The target is the cyanophage baseplate Pam3 plug gp18 domain-containing protein, or possibly one domain of it.

Target sequence: MREIPLRAIPNQRLAVTLDDANWLITVKTARNMMLCDIQRDDVMVIQGSRLIPNAPLIPYACLGSTGNFAVLTEQDELPWWEHFESTQTLIYWGNDDRSETHPAGD

Starting minibinder sequence: MKYEKYNVEGKTPEEIRELIRDKKGVILTAGDYSLTIEQEADEDGDVVAYDVTAIDYVEDIKQEYPNITEDQLVALIVKAINQ

This is the structural model for those sequences.
Amino acid sequence: MREIPLRAIPNQRLAVTLDDANWLITVKTARNMMLCDIQRDDVMVIQGSRLIPNAPLIPYACLGSTGNFAVLTEQDELPWWEHFESTQTLIYWGNDDRSETHPAGD
Amino acid sequence: MKYEKYNVEGKTPEEIRELIRDKKGVILTAGDYSLTIEQEADEDGDVVAYDVTAIDYVEDIKQEYPNITEDQLVALIVKAINQ
Repeated sequence: MREIPLRAIPNQRLAVTLDDANWLITVKTARNMMLCDIQRDDVMVIQGSRLIPNAPLIPYACLGSTGNFAVLTEQDELPWWEHFESTQTLIYWGNDDRSETHPAGD
Repeated sequence: MKYEKYNVEGKTPEEIRELIRDKKGVILTAGDYSLTIEQEADEDGDVVAYDVTAIDYVEDIKQEYPNITEDQLVALIVKAINQ
């Protein structure tokens, strides 16, 4: 499991290589909520999905590989960019992290 | 074409604002970070926003921040150099 650094900026995109896959993650605001796009190896995996707290961002039905992401928040607070450098953290885990698939916030 | 590079470790926010205000593009470095900063100007030549690309050479992460304000840019730089 690995922390992926987000900045307290409303719209941002990051490119990172994780477990030999090239990930492109876009985080953006829409009104009073945050949305995300996730590409793996230049293939859109999710697009325009609401950033949810403390749960996998990629539904397992859409998952062609084993890697996934979550935004960890306190008390299931909705993800919001002002907190990305304090209480809210983007994490990644690969398939070989099965022992770490416990729900976040336990 | 090629932007000037400045190491900004230890610089104040005021010093950083001075470095970026008179340059259409500049590269700032601090430790294992680099930030490429490009001005967006309106039709009258007034700067209205910045486009920033940040590279973390340790984690091999590239981040892009389109259309941010000077205040957001300075905050981003200060936080990057205080890591």

All structures and effects on binding described here are computed, and none has been measured.

## Candidate 1

In the starting design, which serves as the template, binder Tyr65 rests against target Arg7, Ile9 and Gln12, and binder Leu76 also meets Arg7. What happens with phenylalanine in place of Tyr65 and aspartate in place of Leu76?

Result: The pair is predicted to weaken binding greatly, and the template stays. No reliable bound arrangement emerges. Losing leucine's nonpolar contact may cost more than a negative charge near arginine repays, though the missing tyrosine hydroxyl could also matter.

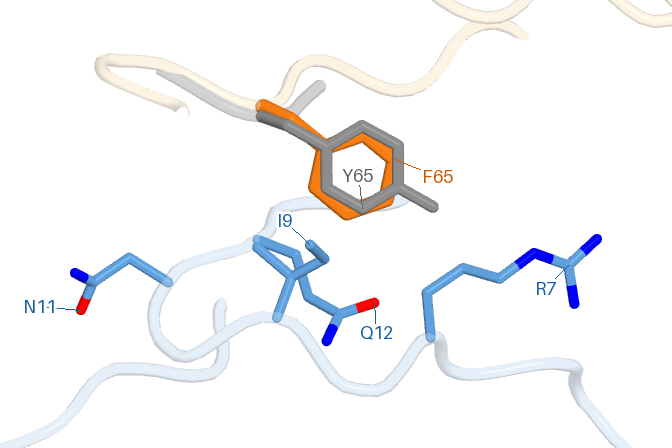
Phenylalanine in place of Tyr65, overlaid on the template's pose, with the old side chain gray, the new one orange and target Arg7, Ile9, Asn11 and Gln12 blue. Only one of the repeated predictions is pictured each time, with dashes for its possible hydrogen bonds; only those that persist from model to model count as bonds in the text.

## Candidate 2

Binder Glu59, in a loop, makes a salt bridge and a backbone hydrogen bond with target Arg2. On the binder's fifth strand, Gln63 hydrogen-bonds to the backbone of target Pro5 and touches Leu14. How does the design fare with valine in place of Glu59 and tryptophan in place of Gln63?

Result: A predicted loss, so neither change is kept. The binder's placement becomes uncertain. Valine cannot form the salt bridge, and tryptophan may be too bulky for its site.

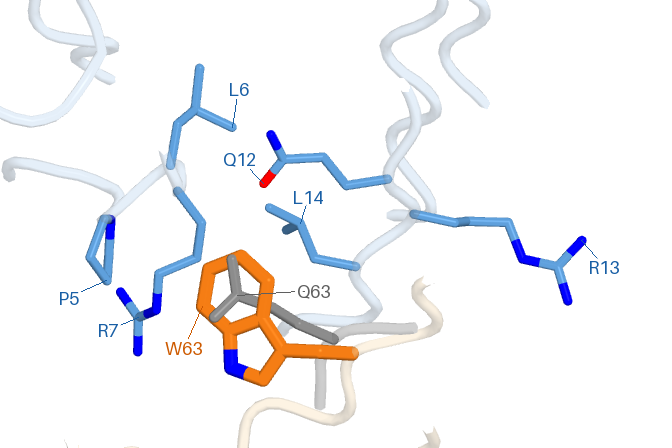
Tryptophan in place of Gln63, near target Pro5, Gln12 and Leu14.

## Candidate 3

Binder Ile68, on the fifth strand, only grazes target Ile9, while Lys79, on the binder's second helix, lies against target Glu85 in a salt bridge. What follows from glutamate in place of Ile68 and threonine in place of Lys79?

Result: This candidate is expected to reduce affinity sharply and is set aside. Its contacts cannot be assigned with confidence. A charge near the target's nonpolar Ile9 may be costly, and threonine, branched close to the backbone, tends to suit helices poorly.

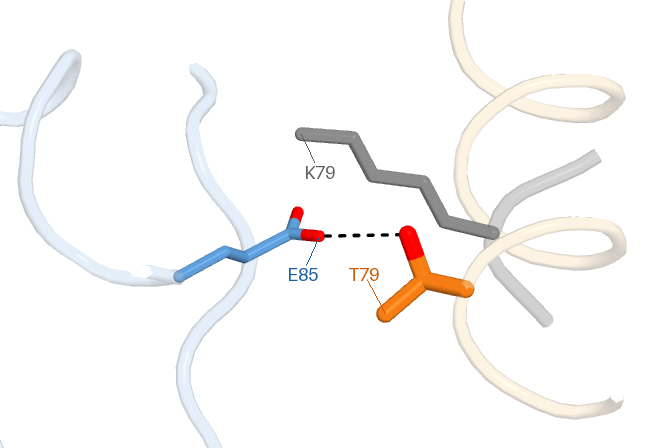
Threonine in place of Lys79, beside target Glu85.

## Candidate 4

Binder Ile68 sits at the edge of target Ile9, and binder Leu76 leans on target Arg7. What is the effect of valine in place of Ile68 and lysine in place of Leu76?

Result: Binding is predicted to weaken, and the template is retained. There is no dependable model of the complex. Repulsion between the new lysine and target Arg7 is plausible, but its effect cannot be separated from that of the valine.

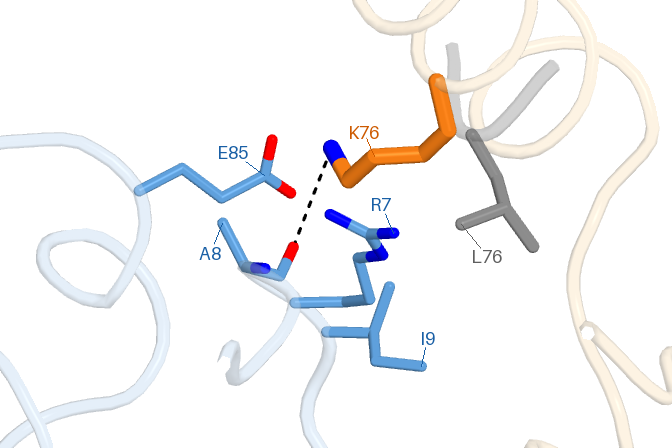
Lysine in place of Leu76, with target Arg7, Ala8, Ile9 and Glu85.

## Candidate 5

On the fifth strand, binder Glu64 holds target Arg13 through a hydrogen bond between backbones, close packing and a salt bridge. Binder Lys79 pairs with target Glu85. What comes of tyrosine in place of Glu64 and threonine in place of Lys79?

Result: A large predicted loss, and both changes are dropped. The binder finds no convincing position. Both salt bridges become impossible, which may contribute, although this threonine also appears in candidate 3 and could be harmful in itself.

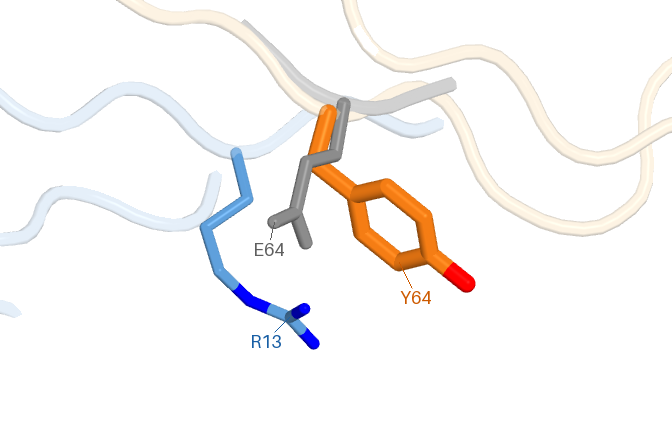
Tyrosine in place of Glu64, beside target Arg13.

## Candidate 6

Binder Ile61, on the fifth strand, nestles among target Pro5, Leu14 and Val16. Nearby, binder Gln63 contacts that same leucine and the proline's backbone. How does binding respond to serine in place of Ile61 and asparagine in place of Gln63?

Result: The changes are expected to reduce affinity and are not adopted. The bound geometry is unclear, but two shorter, polar side chains would probably cover this hydrophobic patch poorly.

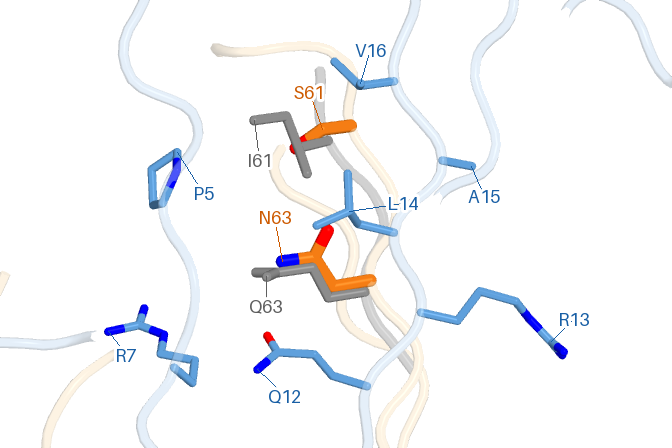
Serine in place of Ile61 and asparagine in place of Gln63, near target Pro5, Leu14 and Val16.

## Candidate 7

Binder Glu59 pairs with target Arg2, and binder Tyr65 covers target Arg7, Ile9 and Gln12. What if the binder carries arginine in place of both Glu59 and Tyr65?

Result: Weaker binding is predicted, leaving the template as it is. No trustworthy contacts can be read. A likely difficulty is that both new positive charges would sit near arginines of the target.

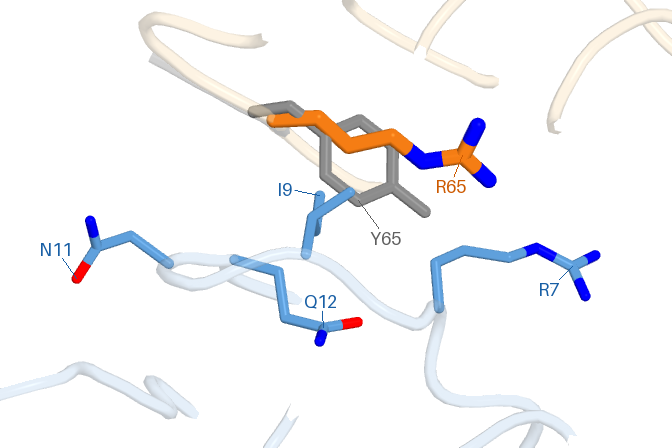
Arginine in place of Tyr65, with target Arg7, Ile9, Asn11 and Gln12.

## Candidate 8

Binder Glu59 offsets the charge of target Arg2, while binder Ile61 meets target Pro5, Leu14 and Val16. What do glutamine in place of Glu59 and tyrosine in place of Ile61 do?

Result: They bring a predicted loss and are discarded. How this candidate would dock is unresolved. Glutamine keeps glutamate's shape without its charge, and a broad aromatic ring may fit the patch less neatly than isoleucine.

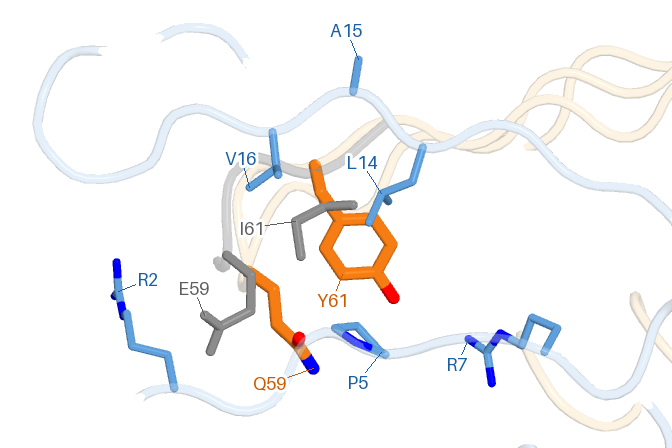
Glutamine in place of Glu59 and tyrosine in place of Ile61, near target Arg2, Pro5, Leu14 and Val16.

## Candidate 9

Binder Asp60, on the fifth strand, brushes target Ala15, Val16 and Thr17. Binder Gln63 hydrogen-bonds to target Pro5 and lies against Leu14. What happens with asparagine in place of Asp60 and leucine in place of Gln63?

Result: Predicted affinity is essentially unchanged, so the template stands. Binder Asn60 makes no lasting contact, and binder Leu63 still meets target Leu14. This suggests that the glutamine's hydrogen bond is dispensable and that a nonpolar side chain is acceptable here.

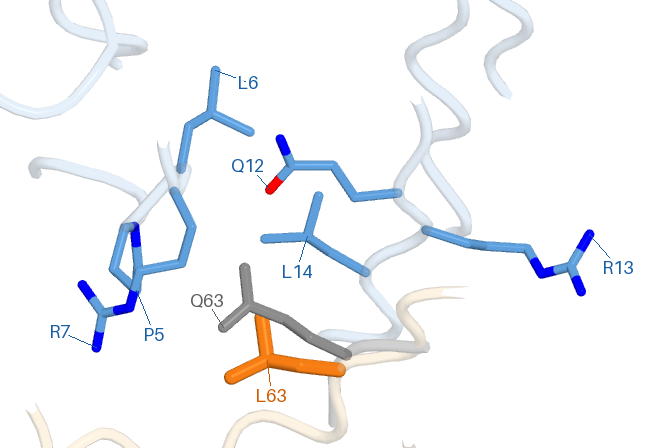
Leucine in place of Gln63, near target Pro5, Gln12 and Leu14.

## Candidate 10

Binder Glu64 and Lys79 form salt bridges with target Arg13 and Glu85, respectively. How does the design fare with aspartate in place of Glu64 and asparagine in place of Lys79?

Result: Binding is expected to stay about the same, and the template is kept. Binder Asp64 preserves the backbone bond, packing and salt bridge with target Arg13, whereas binder Asn79 only skims target Arg7 and Glu85. Apparently either acid can serve at position 64, and the charge at 79 is not essential.

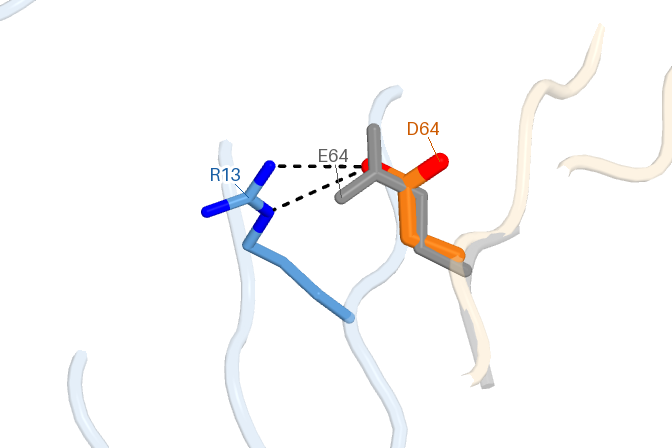
Aspartate in place of Glu64, beside target Arg13.

## Candidate 11

Binder Ala54, on the fourth strand, has no consistent contact with the target, while binder Gln63 engages target Pro5 and Leu14. What follows from leucine in place of Ala54 and methionine in place of Gln63?

Result: The pair is predicted to strengthen binding, and this candidate becomes the template. Binder Leu54 lightly touches target Arg7, and binder Met63 grazes target Pro5, Arg13 and Leu14, while binder Ile61 loses its packing against Leu14. Added nonpolar surface may help, but such faint contacts do not clearly explain the gain.

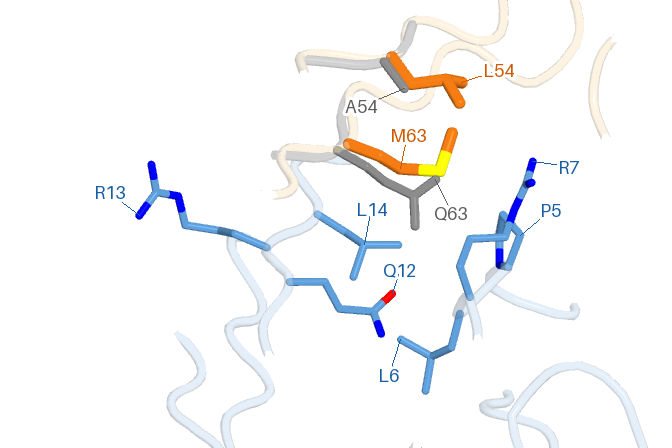
Leucine in place of Ala54 and methionine in place of Gln63, near target Pro5, Arg7, Arg13 and Leu14.

## Candidate 12

In the new template, binder Glu59 and Lys79 keep their salt bridges to target Arg2 and Glu85. What is the effect of methionine in place of Glu59 and leucine in place of Lys79?

Result: A steep predicted loss, with no credible bound structure, so neither change carries forward. Since candidate 10 tolerates an uncharged residue at 79, the missing acid at 59 is the likelier cause, though leucine may carry its own cost.

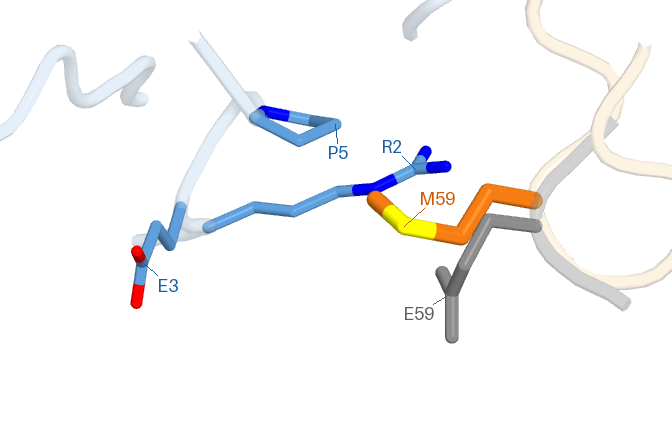
Methionine in place of Glu59, with target Arg2, Glu3 and Pro5.

## Candidate 13

Binder Ile61 now rests on target Pro5 and Val16, and binder Met63 loosely borders target Pro5, Arg13 and Leu14. What comes of glutamine in place of Ile61 and tyrosine in place of Met63?

Result: These changes are expected to reduce affinity greatly and are left behind. The interface cannot be modelled reliably. Glutamine may be too polar for the hydrophobic patch, and tyrosine, like tryptophan earlier, may crowd position 63.

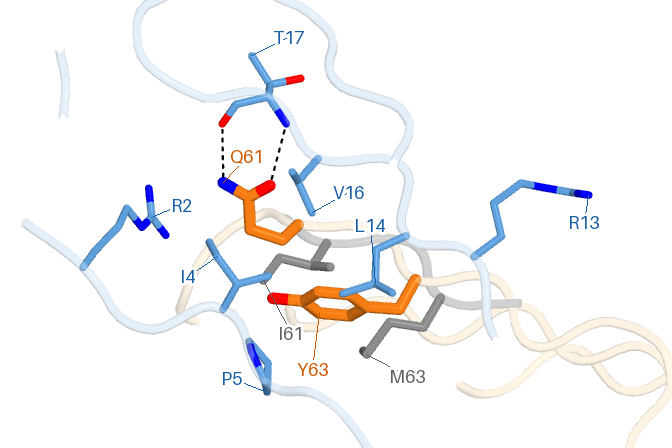
Glutamine in place of Ile61 and tyrosine in place of Met63, near target Pro5, Arg13, Leu14 and Val16.

## Candidate 14

Binder Glu59 holds target Arg2, while Gln72, on the binder's second helix, just reaches target Ile9, Pro10 and Trp81. How does binding respond to alanine in place of Glu59 and isoleucine in place of Gln72?

Result: It is predicted to weaken markedly, and the template remains. The binder's position is again in doubt. Every replacement of Glu59 accompanies a loss, which points to its salt bridge, although each comes with a second change.

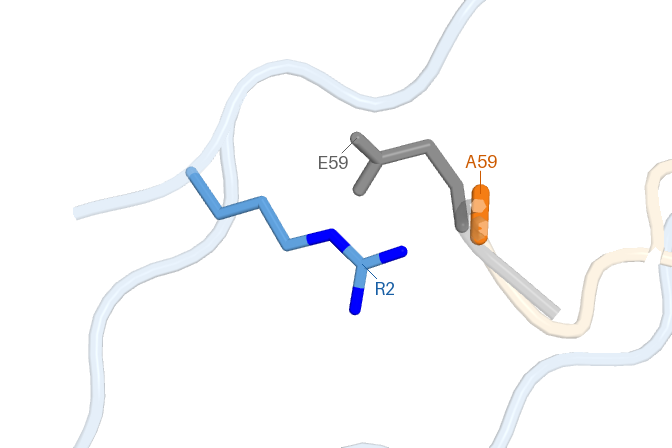
Alanine in place of Glu59, beside target Arg2.

## Candidate 15

On the fifth strand, binder Tyr65 lies across target Arg7, Ile9 and Gln12, and binder Pro66 has a glancing contact with target Asn11. What do glutamine in place of Tyr65 and phenylalanine in place of Pro66 do?

Result: They produce a large predicted loss and are rejected. No well-defined complex is obtained. Proline restricts the backbone, so replacing it may disturb the local shape, and glutamine may be a poor fit next door.

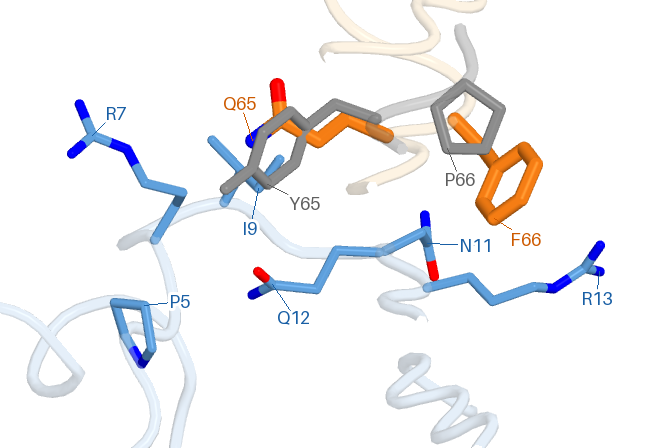
Glutamine in place of Tyr65 and phenylalanine in place of Pro66, near target Arg7, Ile9, Asn11 and Gln12.

## Candidate 16

Binder Lys62 joins the fifth strand to target Ala15 by a hydrogen bond between backbones, and binder Tyr65 contacts target Arg7, Ile9 and Gln12. What happens with phenylalanine in place of Lys62 and serine in place of Tyr65?

Result: The pair is expected to enhance affinity, and both changes enter the template. Binder Phe62 keeps the backbone bond, and binder Ser65 hydrogen-bonds to the backbone of target Asn11. Elsewhere, binder Asp56 gains a salt bridge with target Arg7, and binder Glu59 and Ile61 settle against target Pro5 and Leu14, respectively. Binder Leu76 loses a contact with target Ile9. The small serine may let the two surfaces seat more closely, though it is not tested alone.

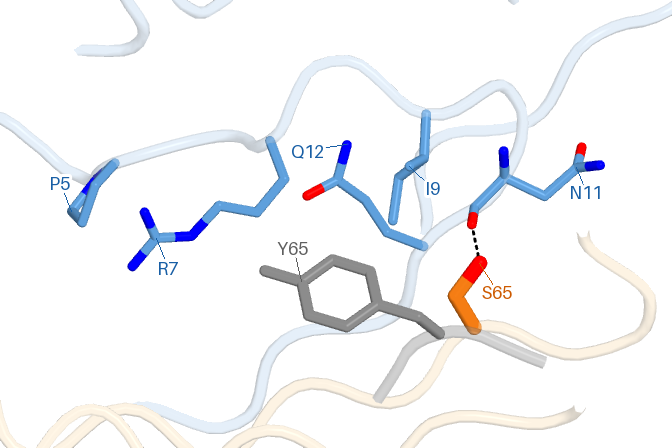
Serine in place of Tyr65, with target Arg7, Ile9, Asn11 and Gln12.

## Candidate 17

Binder Glu64 has a backbone bond and a salt bridge with target Arg13, and binder Gln72 now presses against target Pro10. What follows from leucine in place of Glu64 and methionine in place of Gln72?

Result: Much weaker binding is predicted, so the template holds. Binder Leu64 retains the backbone bond but loses the salt bridge, while binder Met72 meets both Pro10 and Trp81 of the target. The lost charge pair probably outweighs the added packing, consistent with aspartate being tolerated at 64 and tyrosine accompanying a loss.

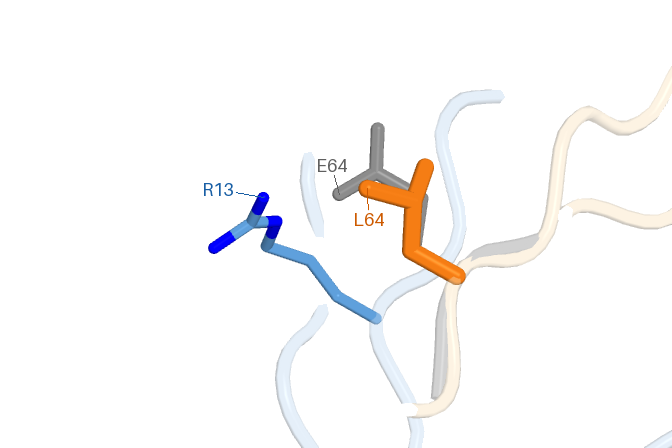
Leucine in place of Glu64, beside target Arg13.

## Candidate 18

On the fourth strand, binder Leu54 brushes target Arg7 and binder Asp56 forms a salt bridge with it. How does the design fare with valine in place of Leu54 and glutamate in place of Asp56?

Result: The predicted loss is large, and neither change is kept. No bound orientation is well supported. Both changes preserve chemical character, so side-chain length and shape around target Arg7 may be critical.

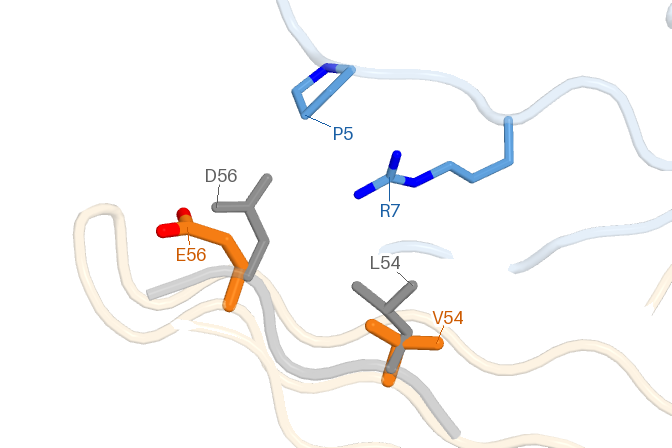
Valine in place of Leu54 and glutamate in place of Asp56, near target Pro5 and Arg7.

## Candidate 19

Binder Tyr33, on the third strand, has only marginal contact with target Arg7 in this template, and binder Phe62 bonds through its backbone to target Ala15. What is the effect of tryptophan in place of Tyr33 and the original lysine in place of Phe62?

Result: A predicted gain, and both changes are adopted. Binder Trp33 has no persistent target contact, and binder Lys62 keeps the backbone bond. Binder Leu54 now sits firmly against target Arg7, while binder Lys79 loses its salt bridge with target Glu85. The benefit may come indirectly from closer packing around that arginine, but neither change can take sole credit.

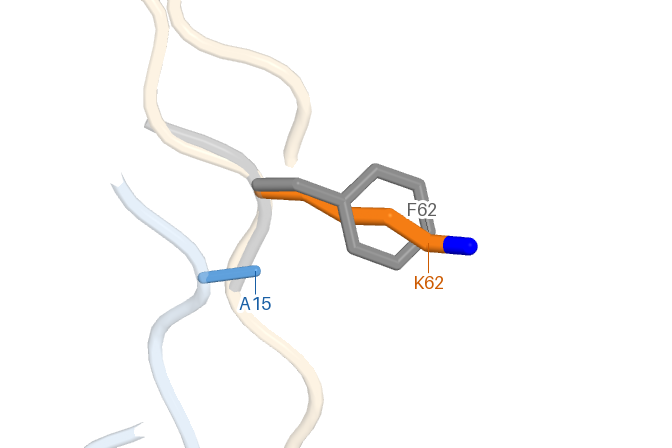
Lysine in place of Phe62, beside target Ala15.

## The final design

Candidate 19 is the best overall, with a large predicted gain in affinity over the start. It carries tryptophan in place of Tyr33, leucine in place of Ala54, methionine in place of Gln63 and serine in place of Tyr65.

Final sequence: MKYEKYNVEGKTPEEIRELIRDKKGVILTAGDWSLTIEQEADEDGDVVAYDVTLIDYVEDIKMESPNITEDQLVALIVKAINQ

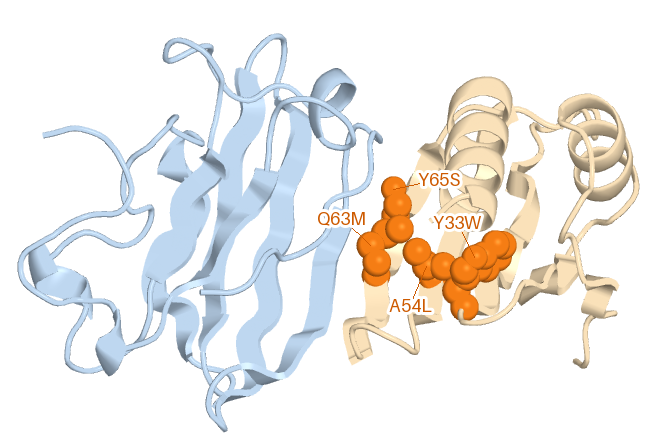
The whole final complex, with the target pale blue, the binder pale orange and side chains that differ from the start as orange spheres.

## What does this target want from a binder?

The predictions favor a binder strand paired with the target's own, with the backbones of binder positions 62 and 64 bonded to target Ala15 and Arg13. Either lysine or phenylalanine maintains that bond at 62. In the confidently modelled final interface, nonaromatic hydrophobic side chains cover the adjoining surface: binder Ile61 meets target Pro5, Leu14 and Val16, and binder Met63 meets target Ile9, Gln12 and Leu14. A small serine at binder position 65 bonds to the backbone of target Asn11.

The predictions also favor acids opposite the target's arginines: binder Glu59 for Arg2, Asp56 for Arg7, and glutamate or aspartate at 64 for Arg13. Target Arg7 is further held by packing from binder Leu54 and Leu76 and a hydrogen bond from binder Gln83. Binder Gln72 rests against target Pro10 and Trp81, and binder Lys79 against target Glu85, where a salt bridge appears optional.

They argue against removing the binder's negative charge at 59 or 64, placing polar or aromatic residues at 61, putting large rings at 63, charging position 76, or resizing 54 and 56 together. Because every candidate combines two changes, these preferences for single positions remain inferences.